# Fitting a minibinder to a bacterial DinB-like protein

An exposed patch of protein that mixes greasy and charged side chains poses a double problem. A binder must cover the nonpolar surface while accommodating acids and bases that are otherwise comfortable in water. The target here, a bacterial DinB-like domain-containing protein, presented such a patch along a helix and its neighboring loops.

Target sequence: MESTIFRTLKNSIWSQFGASMDMLENAIEACPEQIWQGEKAFSHQAFHTLFFLDYYLTLKPVGFAPPSNFTYSEFGEEPPVEIFSKVEILDYLLFCKSKFEKLLSELNENLAEIRWINESKTMDYSILEILLYNLRHVQHHVGQLNLMLRQQIDDSPRWVYRYGIDPNFNS

Starting minibinder, 75 residues: MARPRREVTEEDRRILEERYARLQALLESGELSFEREAAVERTVDYARFALWAIARGRKTIPEAWFEQVRRFNLD

Here is the predicted structure of the unmutated complex.
């Protein structure tokens, strides 16, 4: 049986983490194809955001690689070899959403205390903390993407107050 | 060169559902090495995505992700 405060915590993370992913999706969808193809900055930033979203959602991060249809790692310093299409990037976002939803459905007080430790051991967080770290990272980059849109097309998507999908763990 | 996409059929959905269930049972067995468990978990993620996408009306999915689920060695 979960405590009342832990259930509130799960619902809050669901609502706000999910909202950040919806804002990311909205920014990607709003980017005109001309901007997506013409300057790598937007599409590269979108991929960067998704790569680390996926990474920080992976409970056992050592040996992490993106899904097999992506041909490079953000851990390297080399520039990307190719531009991924908007469809491919949106697929990756849906992949991450499904991972997030599963993780939250399984999250309990014990799992929240498990350590998330990267390969170099420079990061050592509880699963609860890496979820908050991840949310902060996603939202940071959503802000950058929205700024790019405002600068280039004088518009950006509206703020999302909460995730548009109800949680799968309250019932 | 465009990365291939698969038009999802009803048979594809059935394959994904069957293998998703078997992969989850494999994880629950408690018999996997660390590396094997990570590979199984990633394959579960591909299957979950595909089923999640199909349920939401997506008509195509990445071919490579479907094939990973279909070909994954359950032994």

All structures and binding outcomes below are computed predictions, with no experimental measurements behind them.

The starting binder laid its second helix against the target, with Y46, F49 and W52 covering a stretch that included target P67, L94 and F95. Binder W65 joined them from the third helix, while binder R3, R5 and R58 paired with target acids. Each candidate was made from the baseline, the best design up to that point, and compared with it.

## R3T, R42W and Y46G

With R3T, R42W and Y46G, computed binding went down sharply. No reliable pose emerged, leaving only the old contacts to interpret. R3 had formed salt bridges with target E82 and E88, R42 had hydrogen-bonded to the backbone of target A65, and Y46 had rested on target P67 and F95. Glycine removes that ring and also tends to destabilize helices, though any of the mutations could have contributed.

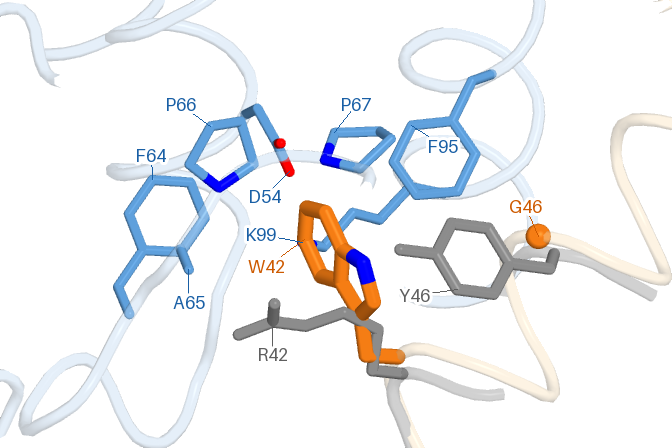
R42W and Y46G near target A65, P67 and F95, with old side chains gray, new ones orange and target residues blue. The close-ups each come from a single predicted structure, whose polar contacts are dashed; the text goes by what most predictions agree on, which may be fewer bonds.

## A25R, D45T and W65M

The candidate carrying A25R, D45T and W65M was predicted to bind far more weakly, and its placement was uncertain. A25 had made no consistent contact, and D45 had lain against target F95. W65 had spanned target P67, N69, D91 and F95 and hydrogen-bonded to N69. Methionine offers neither tryptophan's broad face nor its ring NH, a plausible source of the loss.

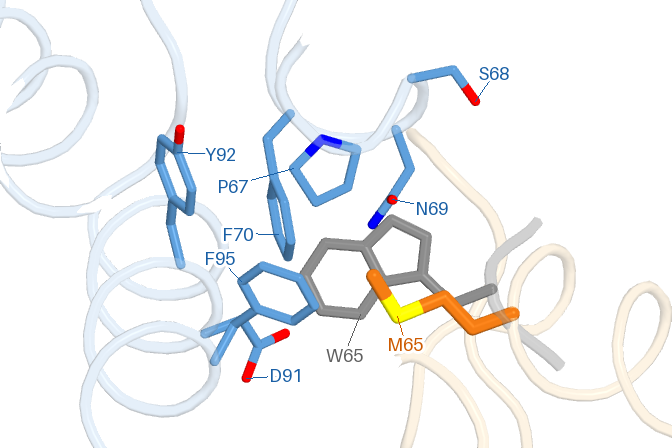
W65M beside target P67, N69, D91 and F95.

## E37D, Y46V and P62H

Together, E37D, Y46V and P62H were expected to hurt badly. D37 kept the salt bridge to target K60, and H62 replaced proline's packing against target D91 with a hydrogen bond. V46, however, only grazed target P67 and F95 and lost tyrosine's hydrogen bond to the target S68 backbone. Valine was probably too short to fill this space.

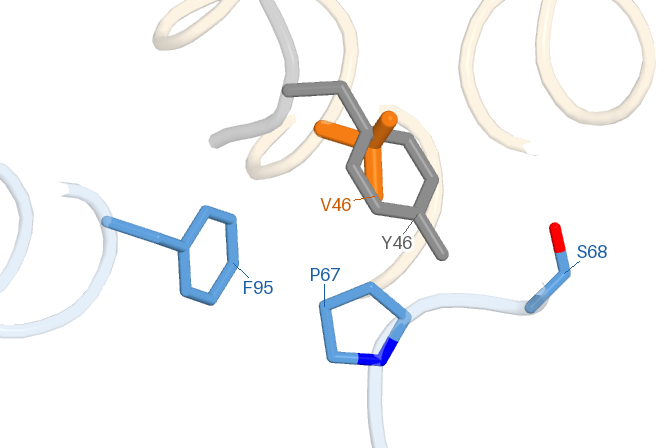
Y46V with target P67, S68 and F95.

## R42V and A64S

R42V with A64S was predicted to bind worse. Valine could not reproduce arginine's hydrogen bond to the target A65 backbone and found no lasting contact, while S64 merely brushed the target loop. The lost bond may have mattered, as may replacing helix-friendly residues with poorer helix formers.

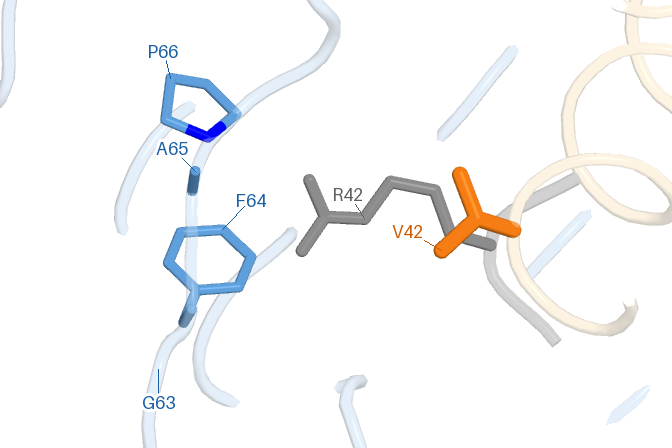
R42V near target G63, F64, A65 and P66.

## E41D and P62E

Computed binding fell with E41D and P62E. Position 41 lost only a faint contact with target K60. E62 gained a hydrogen bond to target N69 but brought negative charge close to target E88 and D91, and binder Y46 lost its backbone hydrogen bond to the target. Repulsion likely outweighed the new bond.

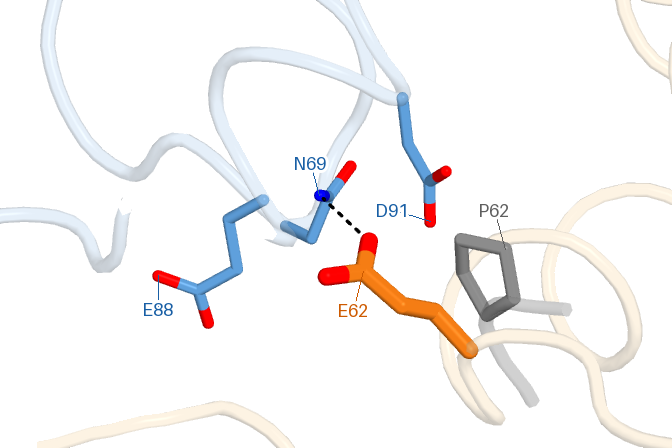
P62E among target N69, E88 and D91.

## R5N, E41L and R58L

Combining R5N, E41L and R58L gave much weaker predicted binding and no dependable pose. E41 had hardly met the target, but both arginines had formed salt bridges with target D91. Neutral replacements probably left that acid without a countercharge.

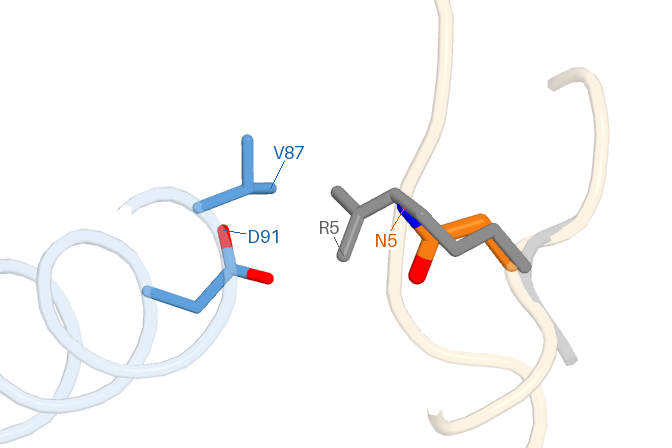
R5N by target V87 and D91, with the variant overlaid on the baseline pose.

## E37K and F49M

E37K and F49M were expected to hurt severely, and the binder could not be placed with confidence. Lysine put a positive charge where glutamate had paired with target K60, while methionine removed the ring covering target L94 and F95. Either repulsion or poorer packing could explain the drop.

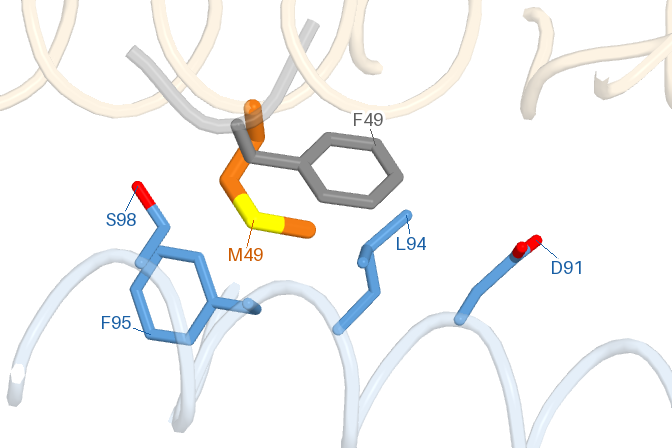
F49M near target D91, L94, F95 and S98.

## D45N and R48Y

The D45N and R48Y candidate was predicted to bind more tightly. N45 stayed against target F95 and also reached target K99. Y48 kept arginine's contact with target K102 and added target S98, which binder F49 now touched too.

A tyrosine ring can lie along a lysine without opposing its charge, and a neutral amide may be easier than aspartate to bury beside phenylalanine. Both are plausible contributions. The gain came despite losing R42's backbone hydrogen bond to the target, so that bond appeared dispensable. Both mutations entered the baseline.

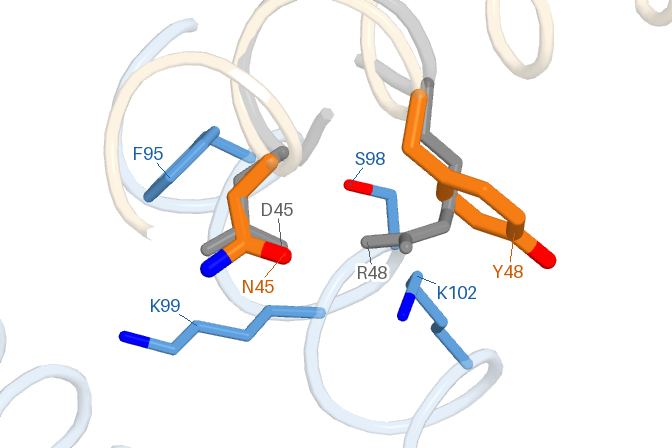
D45N and R48Y against target F95, S98, K99 and K102.

## M1H, R3L and F49V

Computed binding dropped steeply with M1H, R3L and F49V. Position 1 had no stable contact before or after. L3 retained a backbone hydrogen bond to target E88 but lost the salt bridges to E82 and E88. V49 no longer reached target L94, and binder W52 and W65 also shed contacts, suggesting a loosening of the whole aromatic cluster.

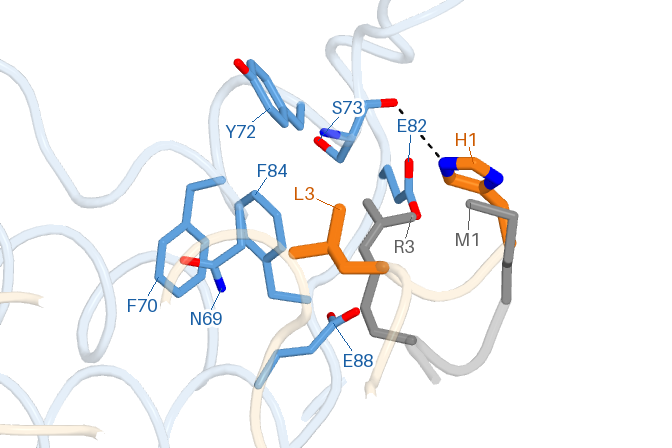
R3L and M1H near target N69, F70, E82 and E88.

## R3M, Y20D and P62R

R3M, Y20D and P62R produced a candidate predicted to bind far worse, with no trustworthy pose. Methionine could not maintain R3's salt bridges, aspartate removed the ring lying against target K102, and arginine replaced the compact proline beside target D91. The last two offered complementary charges, but evidently that did not rescue the combination.

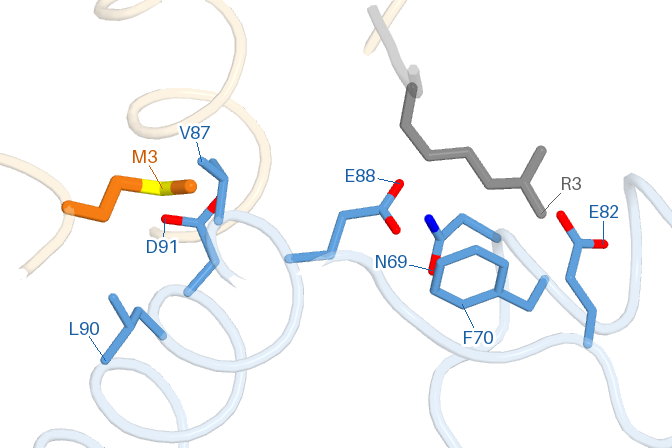
R3M near target N69, F70, E82 and E88, with the variant overlaid on the baseline pose.

## Q24S, F49L and W65M

The set Q24S, F49L and W65M was expected to hurt greatly. Q24 had only skimmed target K102, whereas F49 and W65 had both covered target F95. No convincing complex was obtained, but the result suggested that hydrophobicity alone could not substitute for the shapes of these rings.

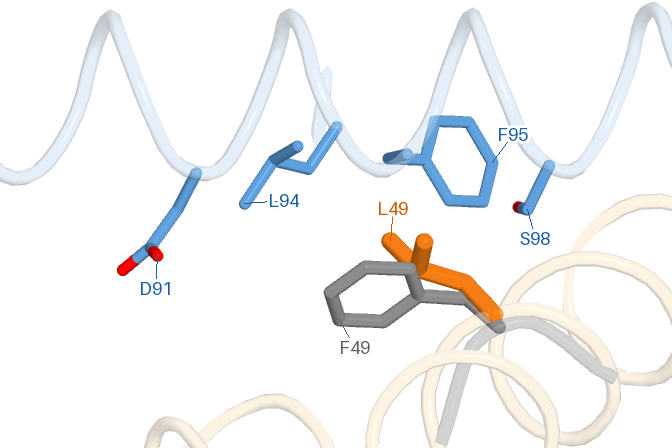
F49L near target L94, F95 and S98, with the variant overlaid on the baseline pose.

## Q24E, E37H and Q68E

Computed binding went up with Q24E, E37H and Q68E. E24 turned a glancing contact with target K102 into a salt bridge, although it also approached the like-charged target E106. H37 still lay against target K60 but gave up the salt bridge, and E68 lost glutamine's hydrogen bond to target S68. Elsewhere, binder R58 gained packing on target L94. The new ion pair was the likeliest benefit, and all three mutations were carried forward.

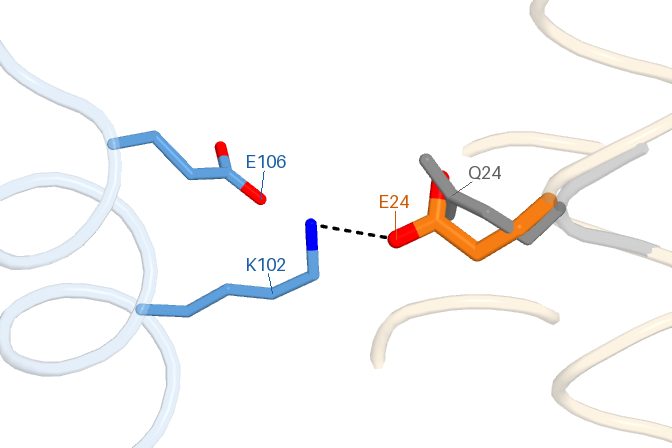
Q24E beside target K102 and E106.

## A38V, R58E and P62Q

With A38V, R58E and P62Q, the binder was predicted to bind much more weakly and had no well-defined pose. A38 had touched target G63, and P62 had rested on target D91. R58E replaced a salt-bridge partner of D91 with another acid, making charge reversal the leading suspect.

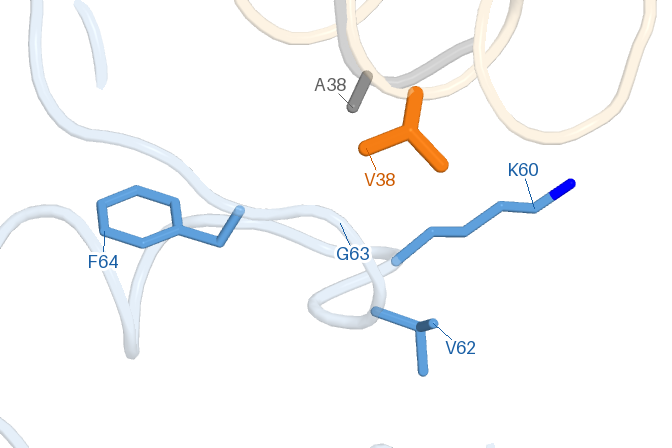
A38V near target K60, V62 and G63, with the variant overlaid on the baseline pose.

## E17Q, H37E and W65L

E17Q, H37E and W65L lowered computed binding. Position 17 stayed out of steady contact, and E37 lay against target K60 without recovering its salt bridge. L65 just grazed target S68, abandoning tryptophan's packing and its hydrogen bond to target N69. Binder E41 picked up contacts with target T58 and L59, but these apparently could not compensate.

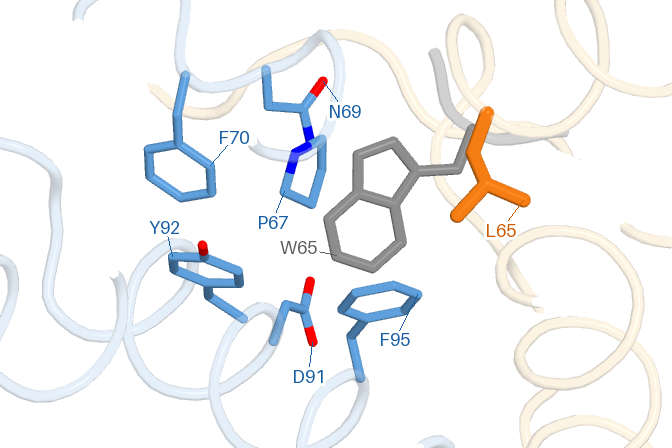
W65L with target P67, N69, D91 and F95.

## E24Q, H37E and Y48R

The reversions E24Q, H37E and Y48R were predicted to make binding far worse. E37 regained its salt bridge to target K60, but Q24 lost the one to target K102. R48 still touched target S98 and K102, now with positive charge close to the lysine. Removing an attraction while adding a repulsion at K102 offered a coherent explanation, although the two effects were not separated.

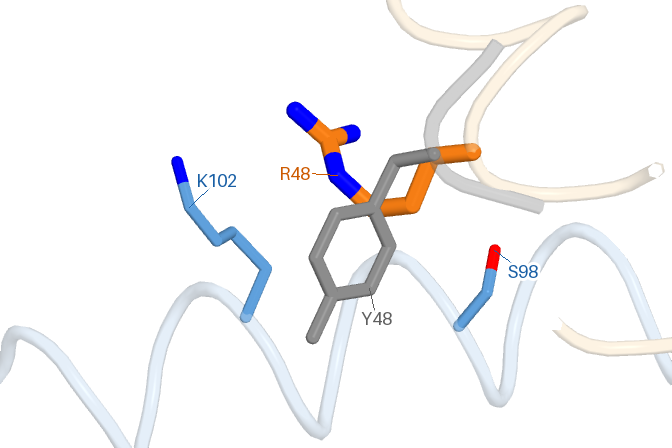
Y48R against target S98 and K102.

## A38I, Y48E and W52H

Computed binding plunged with A38I, Y48E and W52H, and no pose was credible. Isoleucine added bulk by target G63, and glutamate removed the ring covering target S98 and K102. W52 had stretched across target L94, K97, S98 and E101, hydrogen-bonding to the last. The smaller histidine was unlikely to cover as much.

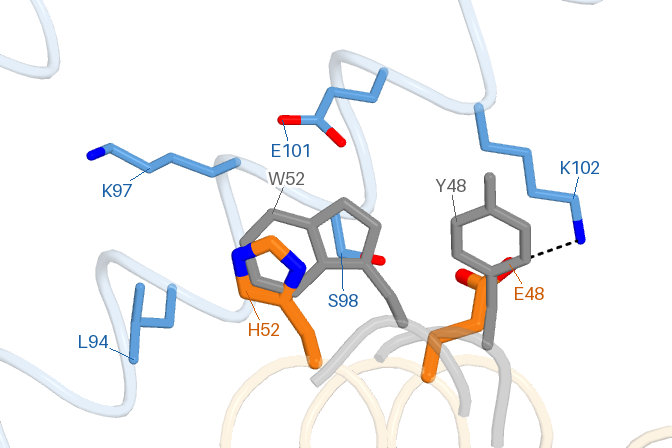
Y48E and W52H near target L94, K97, S98, E101 and K102.

## R5Y, H37Y and W65N

R5Y, H37Y and W65N were expected to hurt. Y5 exchanged the salt bridge to target D91 for a hydrogen bond and packing, while Y37 kept contact with target K60. N65 made only marginal contact with target S68 and N69. As with leucine there, binder R58 and P62 lost packing, hinting that tryptophan helped seat its neighbors.

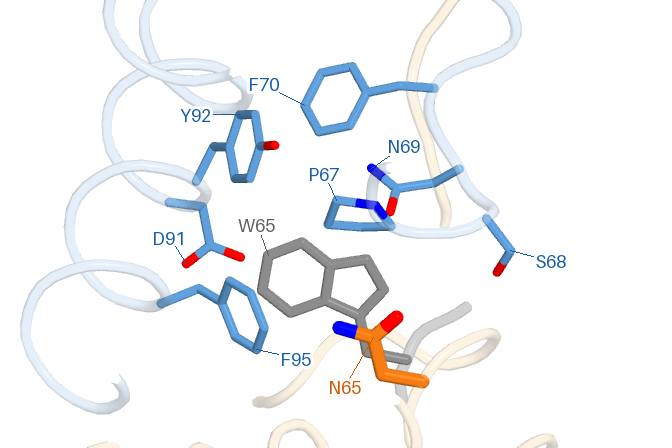
W65N with target P67, S68, N69 and F95.

## H37E, A38V and E67Q

The candidate with H37E, A38V and E67Q was predicted to bind better. E37 added a salt bridge to its packing on target K60, and binder R42 recovered its hydrogen bond to the target A65 backbone. V38 traded contact with target G63 for a light touch on V62, while position 67 still had no persistent target contact.

The restored polar contacts may explain the gain. H37E and A38V had both appeared in weaker candidates, showing how accompanying mutations can mask a tolerable or useful change. All three mutations were kept.

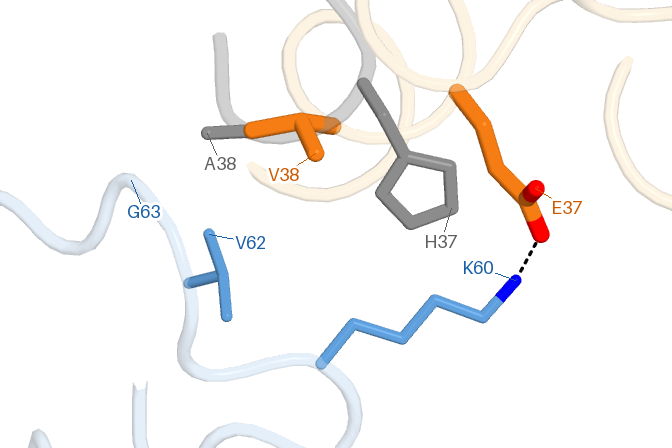
H37E and A38V beside target K60, V62 and G63.

## What the predictions favor

That candidate was the best overall, predicted to bind far better than the start and with a confidently modelled interface. It carried Q24E, A38V, D45N, R48Y, E67Q and Q68E, with position 37 back at glutamate.

Final sequence: MARPRREVTEEDRRILEERYARLEALLESGELSFEREVAVERTVNYAYFALWAIARGRKTIPEAWFQEVRRFNLD

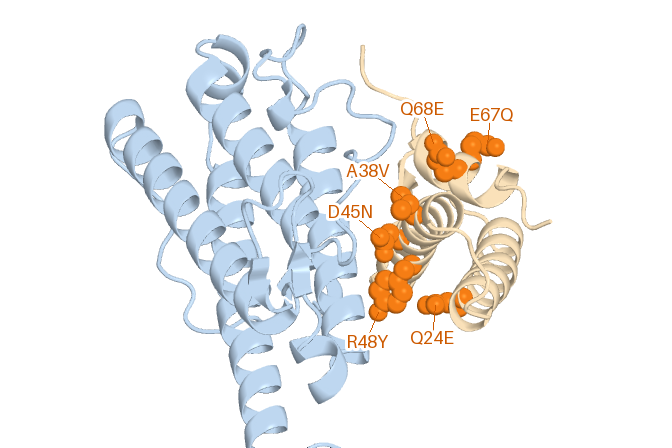
The final complex, with the target pale blue, the binder pale orange and side chains that differ from the start as orange spheres.

The predictions favor large aromatic side chains at binder Y46, F49, W52 and W65, covering target P67, L94, F95 and their surroundings. Tyrosine and tryptophan also supply hydrogen bonds at the edges of this patch. Every candidate that shrank one of these rings had weaker computed binding, though always alongside other mutations.

Around that core, the favored charges mirror the target's. Arginines at binder positions 3, 5 and 58 meet target E88 and D91, with compact, neutral P62 alongside. Glutamates at binder positions 24 and 37 pair with target K102 and K60, although position 37 also tolerated histidine. Neutral N45 and Y48 suit the stretch from target F95 to K102.

The predictions argue against smaller replacements for the core rings, removing the arginines that face target acids, placing acids beside target E88 and D91, and setting positive charge against target K102.